Student: What surface does the binder cover on this target, a phage tail assembly chaperone from Weissella?

Tutor: A mostly helical one, where aromatic and methionine side chains mix with charged ones. All structures here are computed, and each change in binding comes from how a structure prediction model rates the interface, not from measurement.

Student: Here is the target: MNIKVEQLAKKPFEVKGSVKNLKKTYIFQKEMAQMETLTEDNQGIEVFDAMADMIEKLIDYIDTMLHLTDKQREALEDLEQQEVINIAQYIAMKIMGMDDADIKKALSGEEESDEGLVTPEAE

And the starting binder, a nanobody: QVQLQESGGGLVQAGGSLRLSCAASGSDVSGYITTWYRQAPGKQREWVATMFVNGFTDYASSVEGRFTLSRDNAKNTVYLQMNSLKPEDTAVYYCNLWQIGRSYWGQGTQVTVSS

Numbering is sequential along each chain, with no antibody scheme. Each round makes swaps in the nanobody and is compared with the running best. What does F52D/F56I do in CDR2?

Tutor: Predicted binding is much weaker. Both phenylalanines lie against target Tyr26, and Phe52 also meets target Gln29. Without them, the model cannot place the nanobody confidently. Losing the rings may be the cause, but the swaps can't be separated.

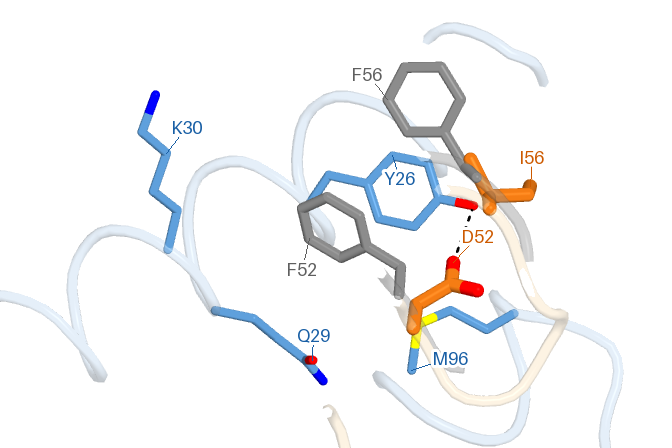
F52D/F56I near target Tyr26 and Gln29, with old side chains gray, new ones orange and target residues blue. Throughout, dashed lines are the polar contacts of just the one model drawn; the text follows the consensus of the predictions, so the two can differ.

Student: What about D58E in CDR2 with S103R in CDR3?

Tutor: The pair weakens predicted binding. Glu58 keeps the salt bridge to target Lys30, and Arg103 adds bridges to target Glu36 and Glu40, which serine only grazes. Framework Trp47 loses target Lys30, though. Extra salt bridges don't guarantee a gain.

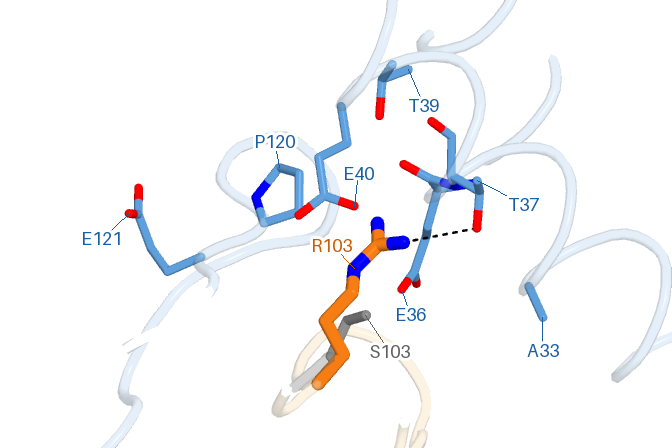
S103R near target Glu36 and Glu40.

Student: And F52Y alone?

Tutor: Weaker, the model predicts. Tyr52 stays on target Tyr26 but loses target Gln29. The only addition is a hydroxyl, so I infer that this spot accommodates a plain ring better.

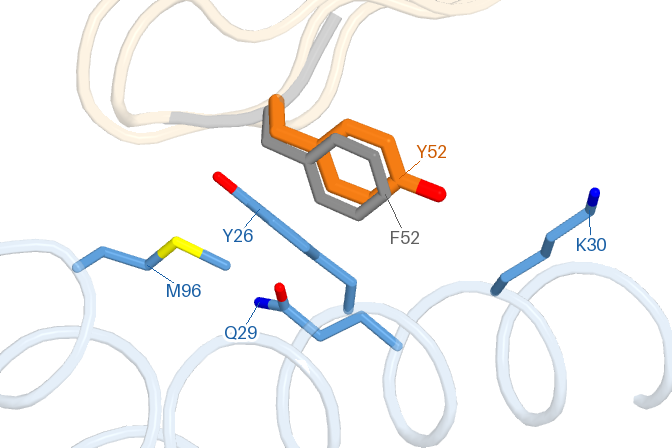
F52Y near target Tyr26 and Gln29.

Student: How does F52L/F56P fare?

Tutor: Predicted binding is far weaker, and no reliable arrangement emerges. Both new side chains are nonpolar, but neither offers target Tyr26 a flat face, and proline may also distort CDR2.

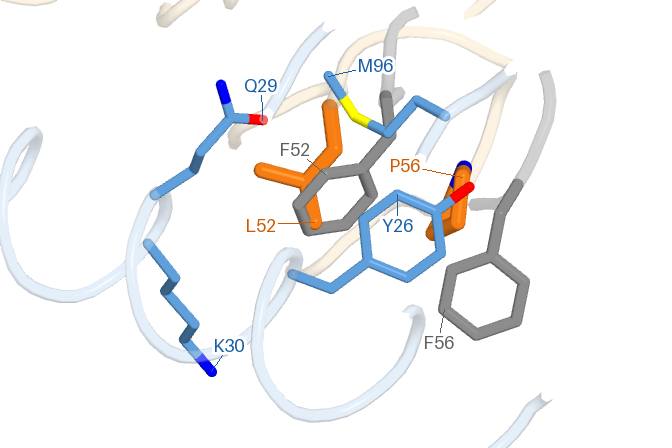
F52L/F56P near target Tyr26 and Gln29.

Student: Suppose we make N54D in CDR2 and R102S in CDR3.

Tutor: Expect weaker binding. Asp54 keeps the hydrogen bond to target Tyr26 but leaves target Met96, perhaps because a charge suits methionine poorly. Ser102 gives up arginine's contact with target Glu110, and the nanobody's Ile100 loses its backbone hydrogen bond to target Gln89. Either swap could be responsible.

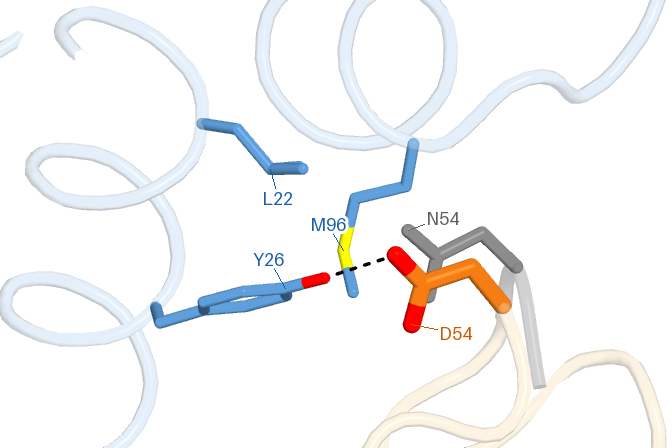
N54D near target Tyr26 and Met96.

Student: What does S103T do?

Tutor: It makes predicted binding weaker. Thr103 gains a hydrogen bond to target Glu36, while over in CDR1, Asp28 loses its salt bridge to target Lys105. The local contacts don't explain the decline.

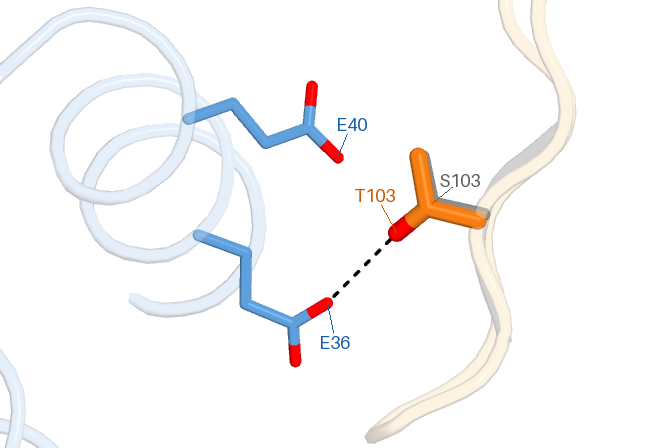
S103T near target Glu36 and Glu40.

Student: And W98G, in CDR3?

Tutor: Modelled binding is weaker again. Trp98 spreads over target Gln29, Met32, Ala33 and Glu36, and hydrogen-bonds to that glutamate. Glycine holds none of them, which suggests this position needs a side chain that reaches the helix.

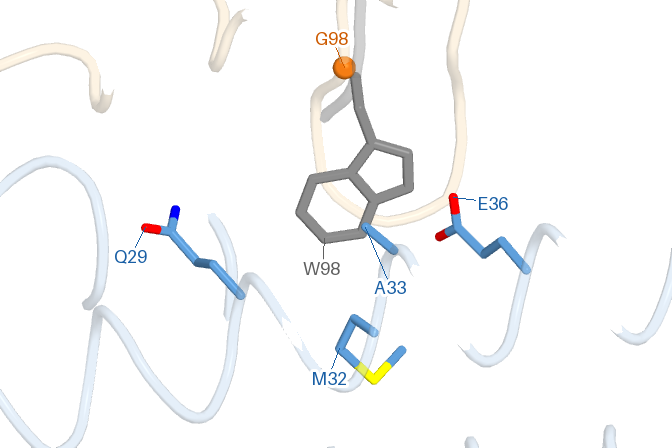
W98G near target Gln29, Met32, Ala33 and Glu36.

Student: What happens with G31Y in CDR1 and Y104T in CDR3?

Tutor: Predicted binding is stronger, and this becomes the running best. Gly31 hardly reaches the target, whereas Tyr31 rests on target Met98, Lys105 and Ala106. Thr104 gives up tyrosine's hydrogen bond and packing with target Glu110, and the nanobody's Asp28 loses its salt bridge. The new ring on a largely nonpolar surface plausibly outweighs those losses, though neither swap appears alone.

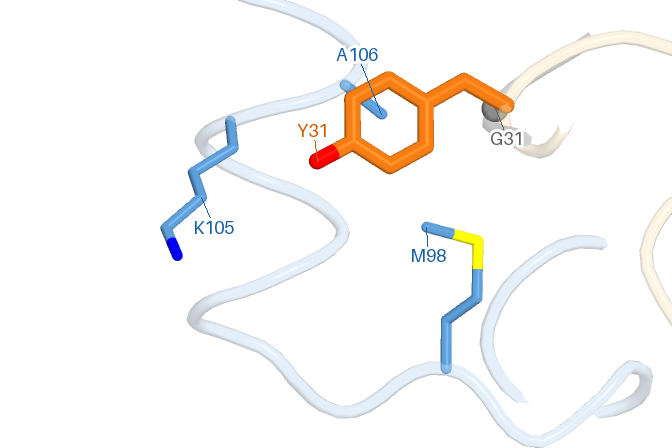
G31Y near target Met98, Lys105 and Ala106.

Student: From there, what about Y31G/F56R?

Tutor: Much weaker binding is predicted. Returning to glycine removes the ring's contacts, and the nanobody's Gln99 slips off target Met93. Arg56 still lies against target Tyr26, but puts a charge where a ring was. This fits a useful role for Tyr31 without isolating it.

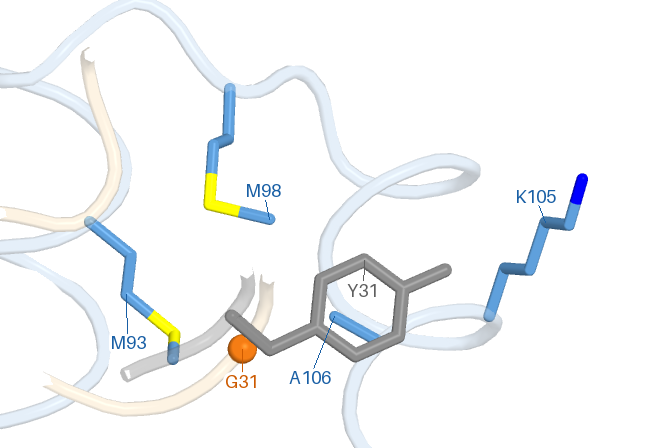
Y31G near target Met98, Lys105 and Ala106.

Student: And F52L/V53I, both in CDR2?

Tutor: They leave predicted binding weaker. Leu52 holds target Tyr26 and picks up Met96, but loses the Gln29 and Lys30 contacts that phenylalanine makes in the running best. Ile53 keeps target Met98 and trades Met96 for Met93. Leucine may cover too little of the helix, though isoleucine could contribute.

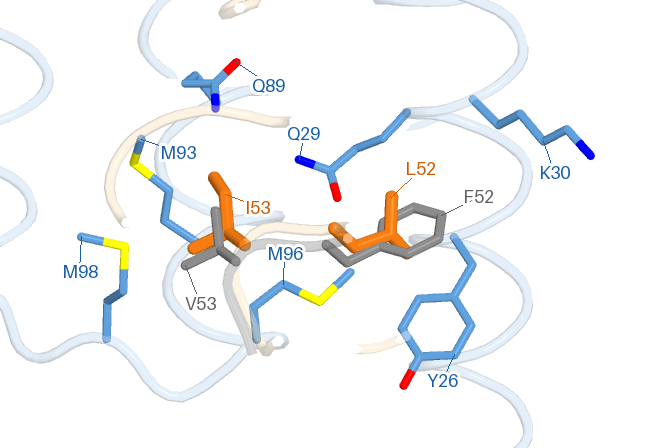
F52L/V53I near target Tyr26, Gln29, Met93, Met96 and Met98.

Student: What comes of G101Y in CDR3?

Tutor: Predicted binding is about the same, so the running best keeps glycine. Gly101 hydrogen-bonds through its backbone to target Glu36, while Tyr101 instead leans on target Met54 and Ile85. The exchange may simply balance out.

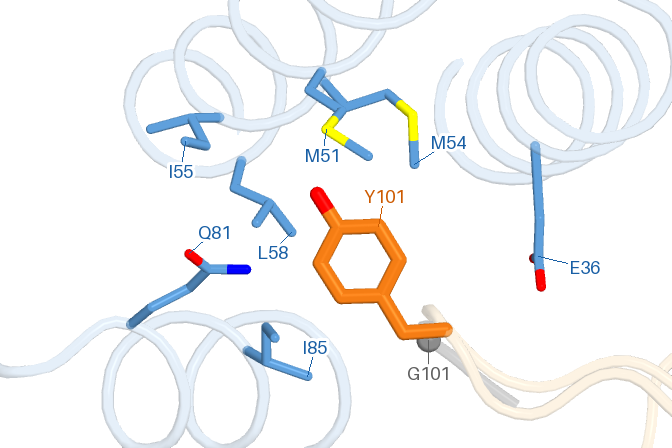
G101Y near target Glu36, Met54 and Ile85.

Student: And Q99V, in the same loop?

Tutor: That makes modelled binding far weaker. Gln99 lies against target Met93, but valine only brushes target Glu36 and Gln89. The nanobody's Arg102 gains a salt bridge to target Glu110 and loses a hydrogen bond to the backbone of target Leu107. A short, branched side chain probably lacks the reach and may shift the loop.

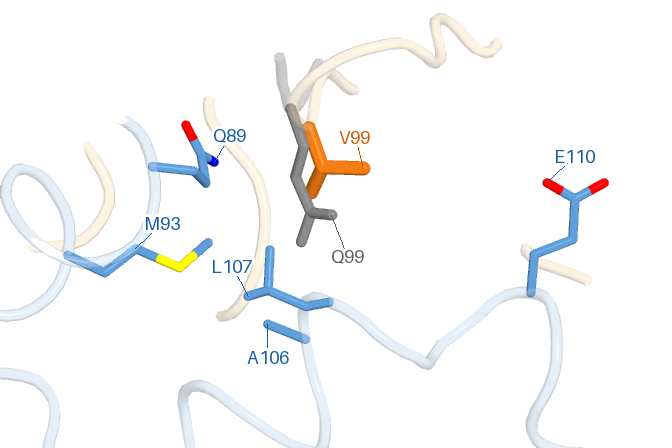
Q99V near target Gln89, Met93 and Leu107.

Student: How about N54W?

Tutor: Binding is predicted to be much weaker, and the placement of the nanobody becomes uncertain. Asn54 hydrogen-bonds to target Tyr26 and nestles against it and target Met96. Tryptophan is probably too bulky for that space.

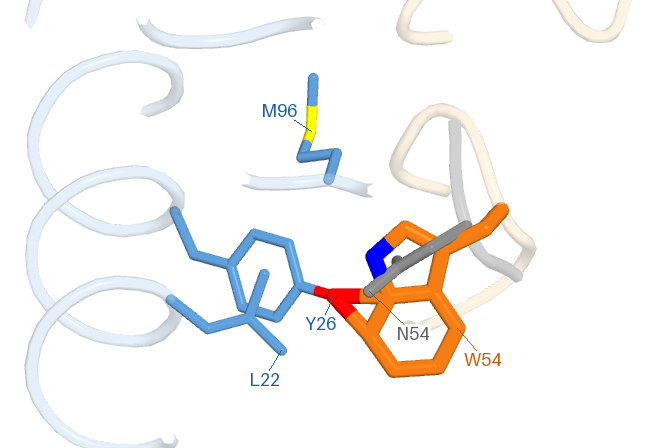
N54W near target Leu22, Tyr26 and Met96.

Student: What of S27G in CDR1 with F52L?

Tutor: Far weaker in the prediction, with no dependable complex to inspect. Ser27 only skims target Glu110, while Phe52 covers target Tyr26, Gln29 and Lys30. I suspect the lost ring, but Leu52 does allow a defined complex alongside V53I, so a more flexible CDR1 may matter too.

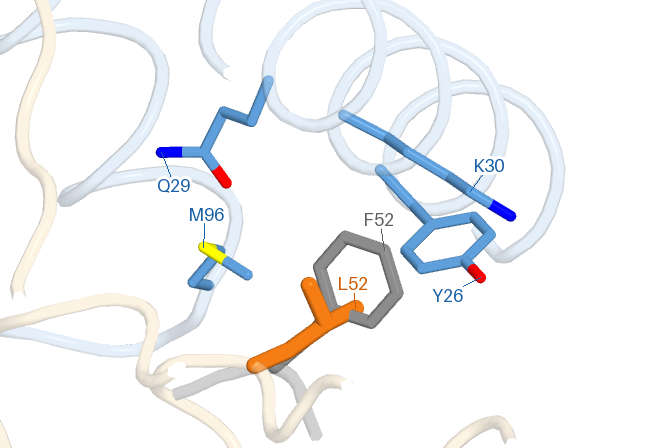
F52L near target Tyr26, Gln29 and Lys30.

Student: What does W98R do?

Tutor: It strengthens predicted binding and is carried forward. Arg98 keeps target Ala33, gives up Gln29 and Met32, and forms salt bridges to Glu36 and Glu40 plus a hydrogen bond to Thr37. The nanobody's Ile100 loses target Leu58. A long, positive side chain seems to suit this acidic helix face better than a broad ring.

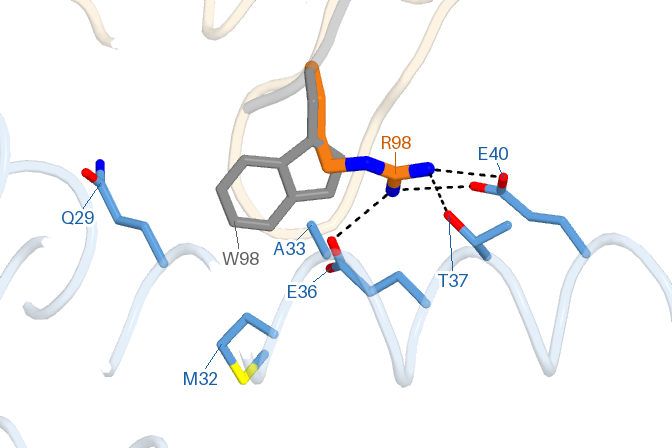
W98R near target Ala33, Glu36, Thr37 and Glu40.

Student: And G101P/R102H on that design?

Tutor: Predicted binding is much weaker, with no trustworthy fit. Proline lacks the backbone NH that glycine can offer target Glu36, and histidine is a poor stand-in for arginine's salt bridge to target Glu110. Since Tyr101 is tolerated without that hydrogen bond, proline's rigidity or the lost charge seems the likelier cause.

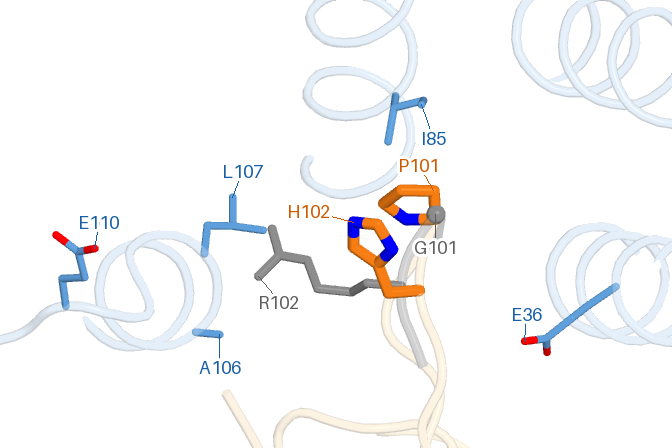
G101P/R102H near target Glu36 and Glu110.

Student: What about G26A in CDR1?

Tutor: Predicted binding is essentially unchanged, and the swap isn't kept. Neither glycine nor alanine makes lasting contact with the target, so the methyl group presumably has little to act on.

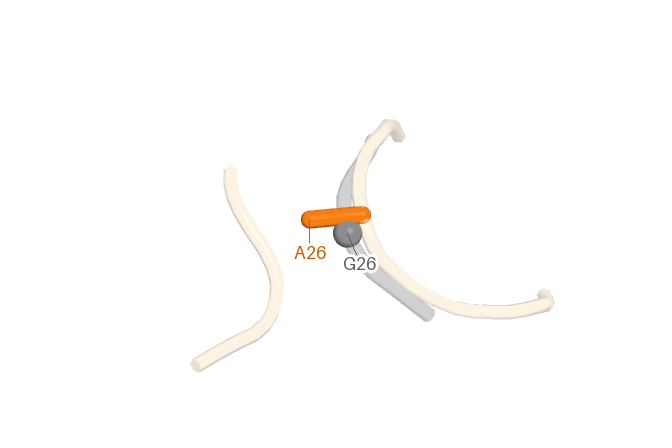
G26A, with no target residue close enough to draw.

Student: And D28K/I33T, also in CDR1?

Tutor: The model predicts stronger binding, giving a new running best. Neither Asp28 nor Lys28 holds the target here, and Thr33 touches target Gln29 more lightly than isoleucine does. The nanobody's Phe52 gains target Met96. CDR2 may settle better, or the charge reversal may suit an acidic target, but the contacts leave the gain largely unexplained.

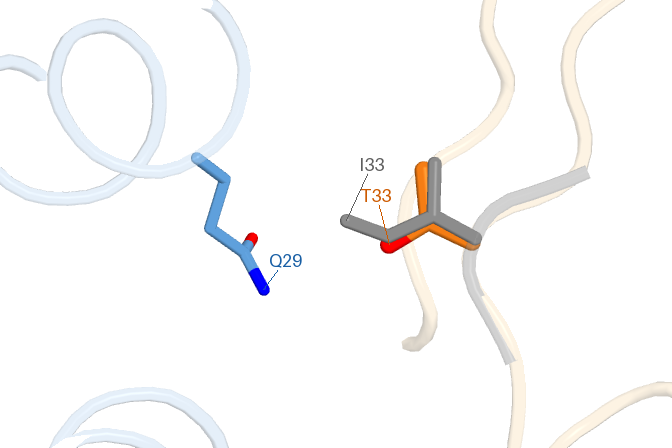
I33T near target Gln29.

Student: How does G26T/Y32W fare in that loop?

Tutor: There is no real change in predicted binding, so neither is kept. Gly26 just grazes target Glu110 and Glu111, while Thr26 has no stable partner, and neither ring at nanobody position 32 engages the target.

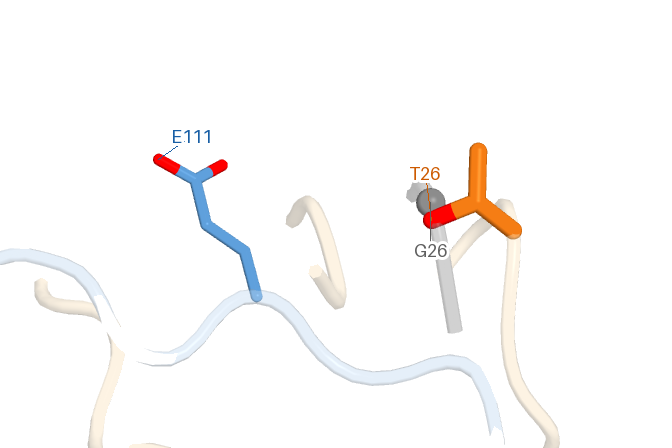
G26T near target Glu111.

Student: Which design comes out best overall?

Tutor: The one carrying D28K/G31Y/I33T/W98R/Y104T. Its predicted binding is much stronger than the start's, and its interface is modelled confidently.

Its sequence is: QVQLQESGGGLVQAGGSLRLSCAASGSKVSYYTTTWYRQAPGKQREWVATMFVNGFTDYASSVEGRFTLSRDNAKNTVYLQMNSLKPEDTAVYYCNLRQIGRSTWGQGTQVTVSS

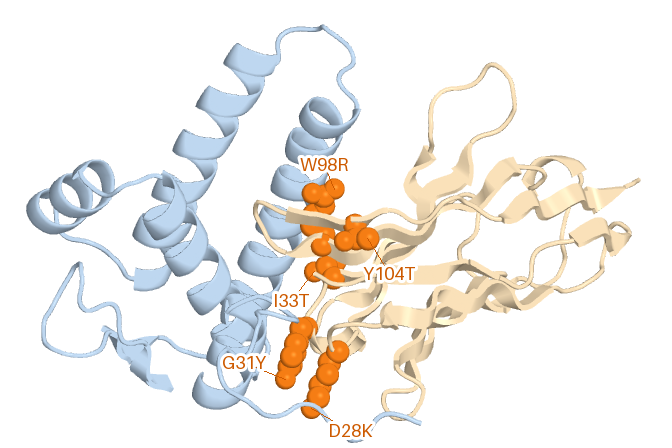
The final complex, with the target pale blue, the nanobody pale orange and side chains that differ from the start as orange spheres.

Student: So what does this target want from a binder?

Tutor: The predictions favor matching each patch with its own chemistry. Around target Tyr26, they favor the nanobody's aromatic Phe52 and Phe56 and its compact, neutral Asn54, with Asp58 pairing with target Lys30. The target's methionines take the nanobody's nonpolar Val53, the long side chain of Gln99 and the ring of Tyr31, though Tyr31 arrives with a second swap.

On the acidic face, the nanobody's Arg98 bridges target Glu36 and Glu40, the clearest gain from a single swap. Nearby, its Ile100 sits among target Phe28, Ile85, Ala88 and Gln89, although no round varies it.

The predictions argue against replacing Phe52, even with tyrosine, and against tryptophan at nanobody position 54, glycine at 98 or valine at 99. Designs that put proline in CDR2 or CDR3, or replace Arg102 or Ser103, also fare worse, mostly with other swaps alongside. Extra bulk at nanobody positions 26 and 32, which scarcely reach the target, brings no predicted benefit.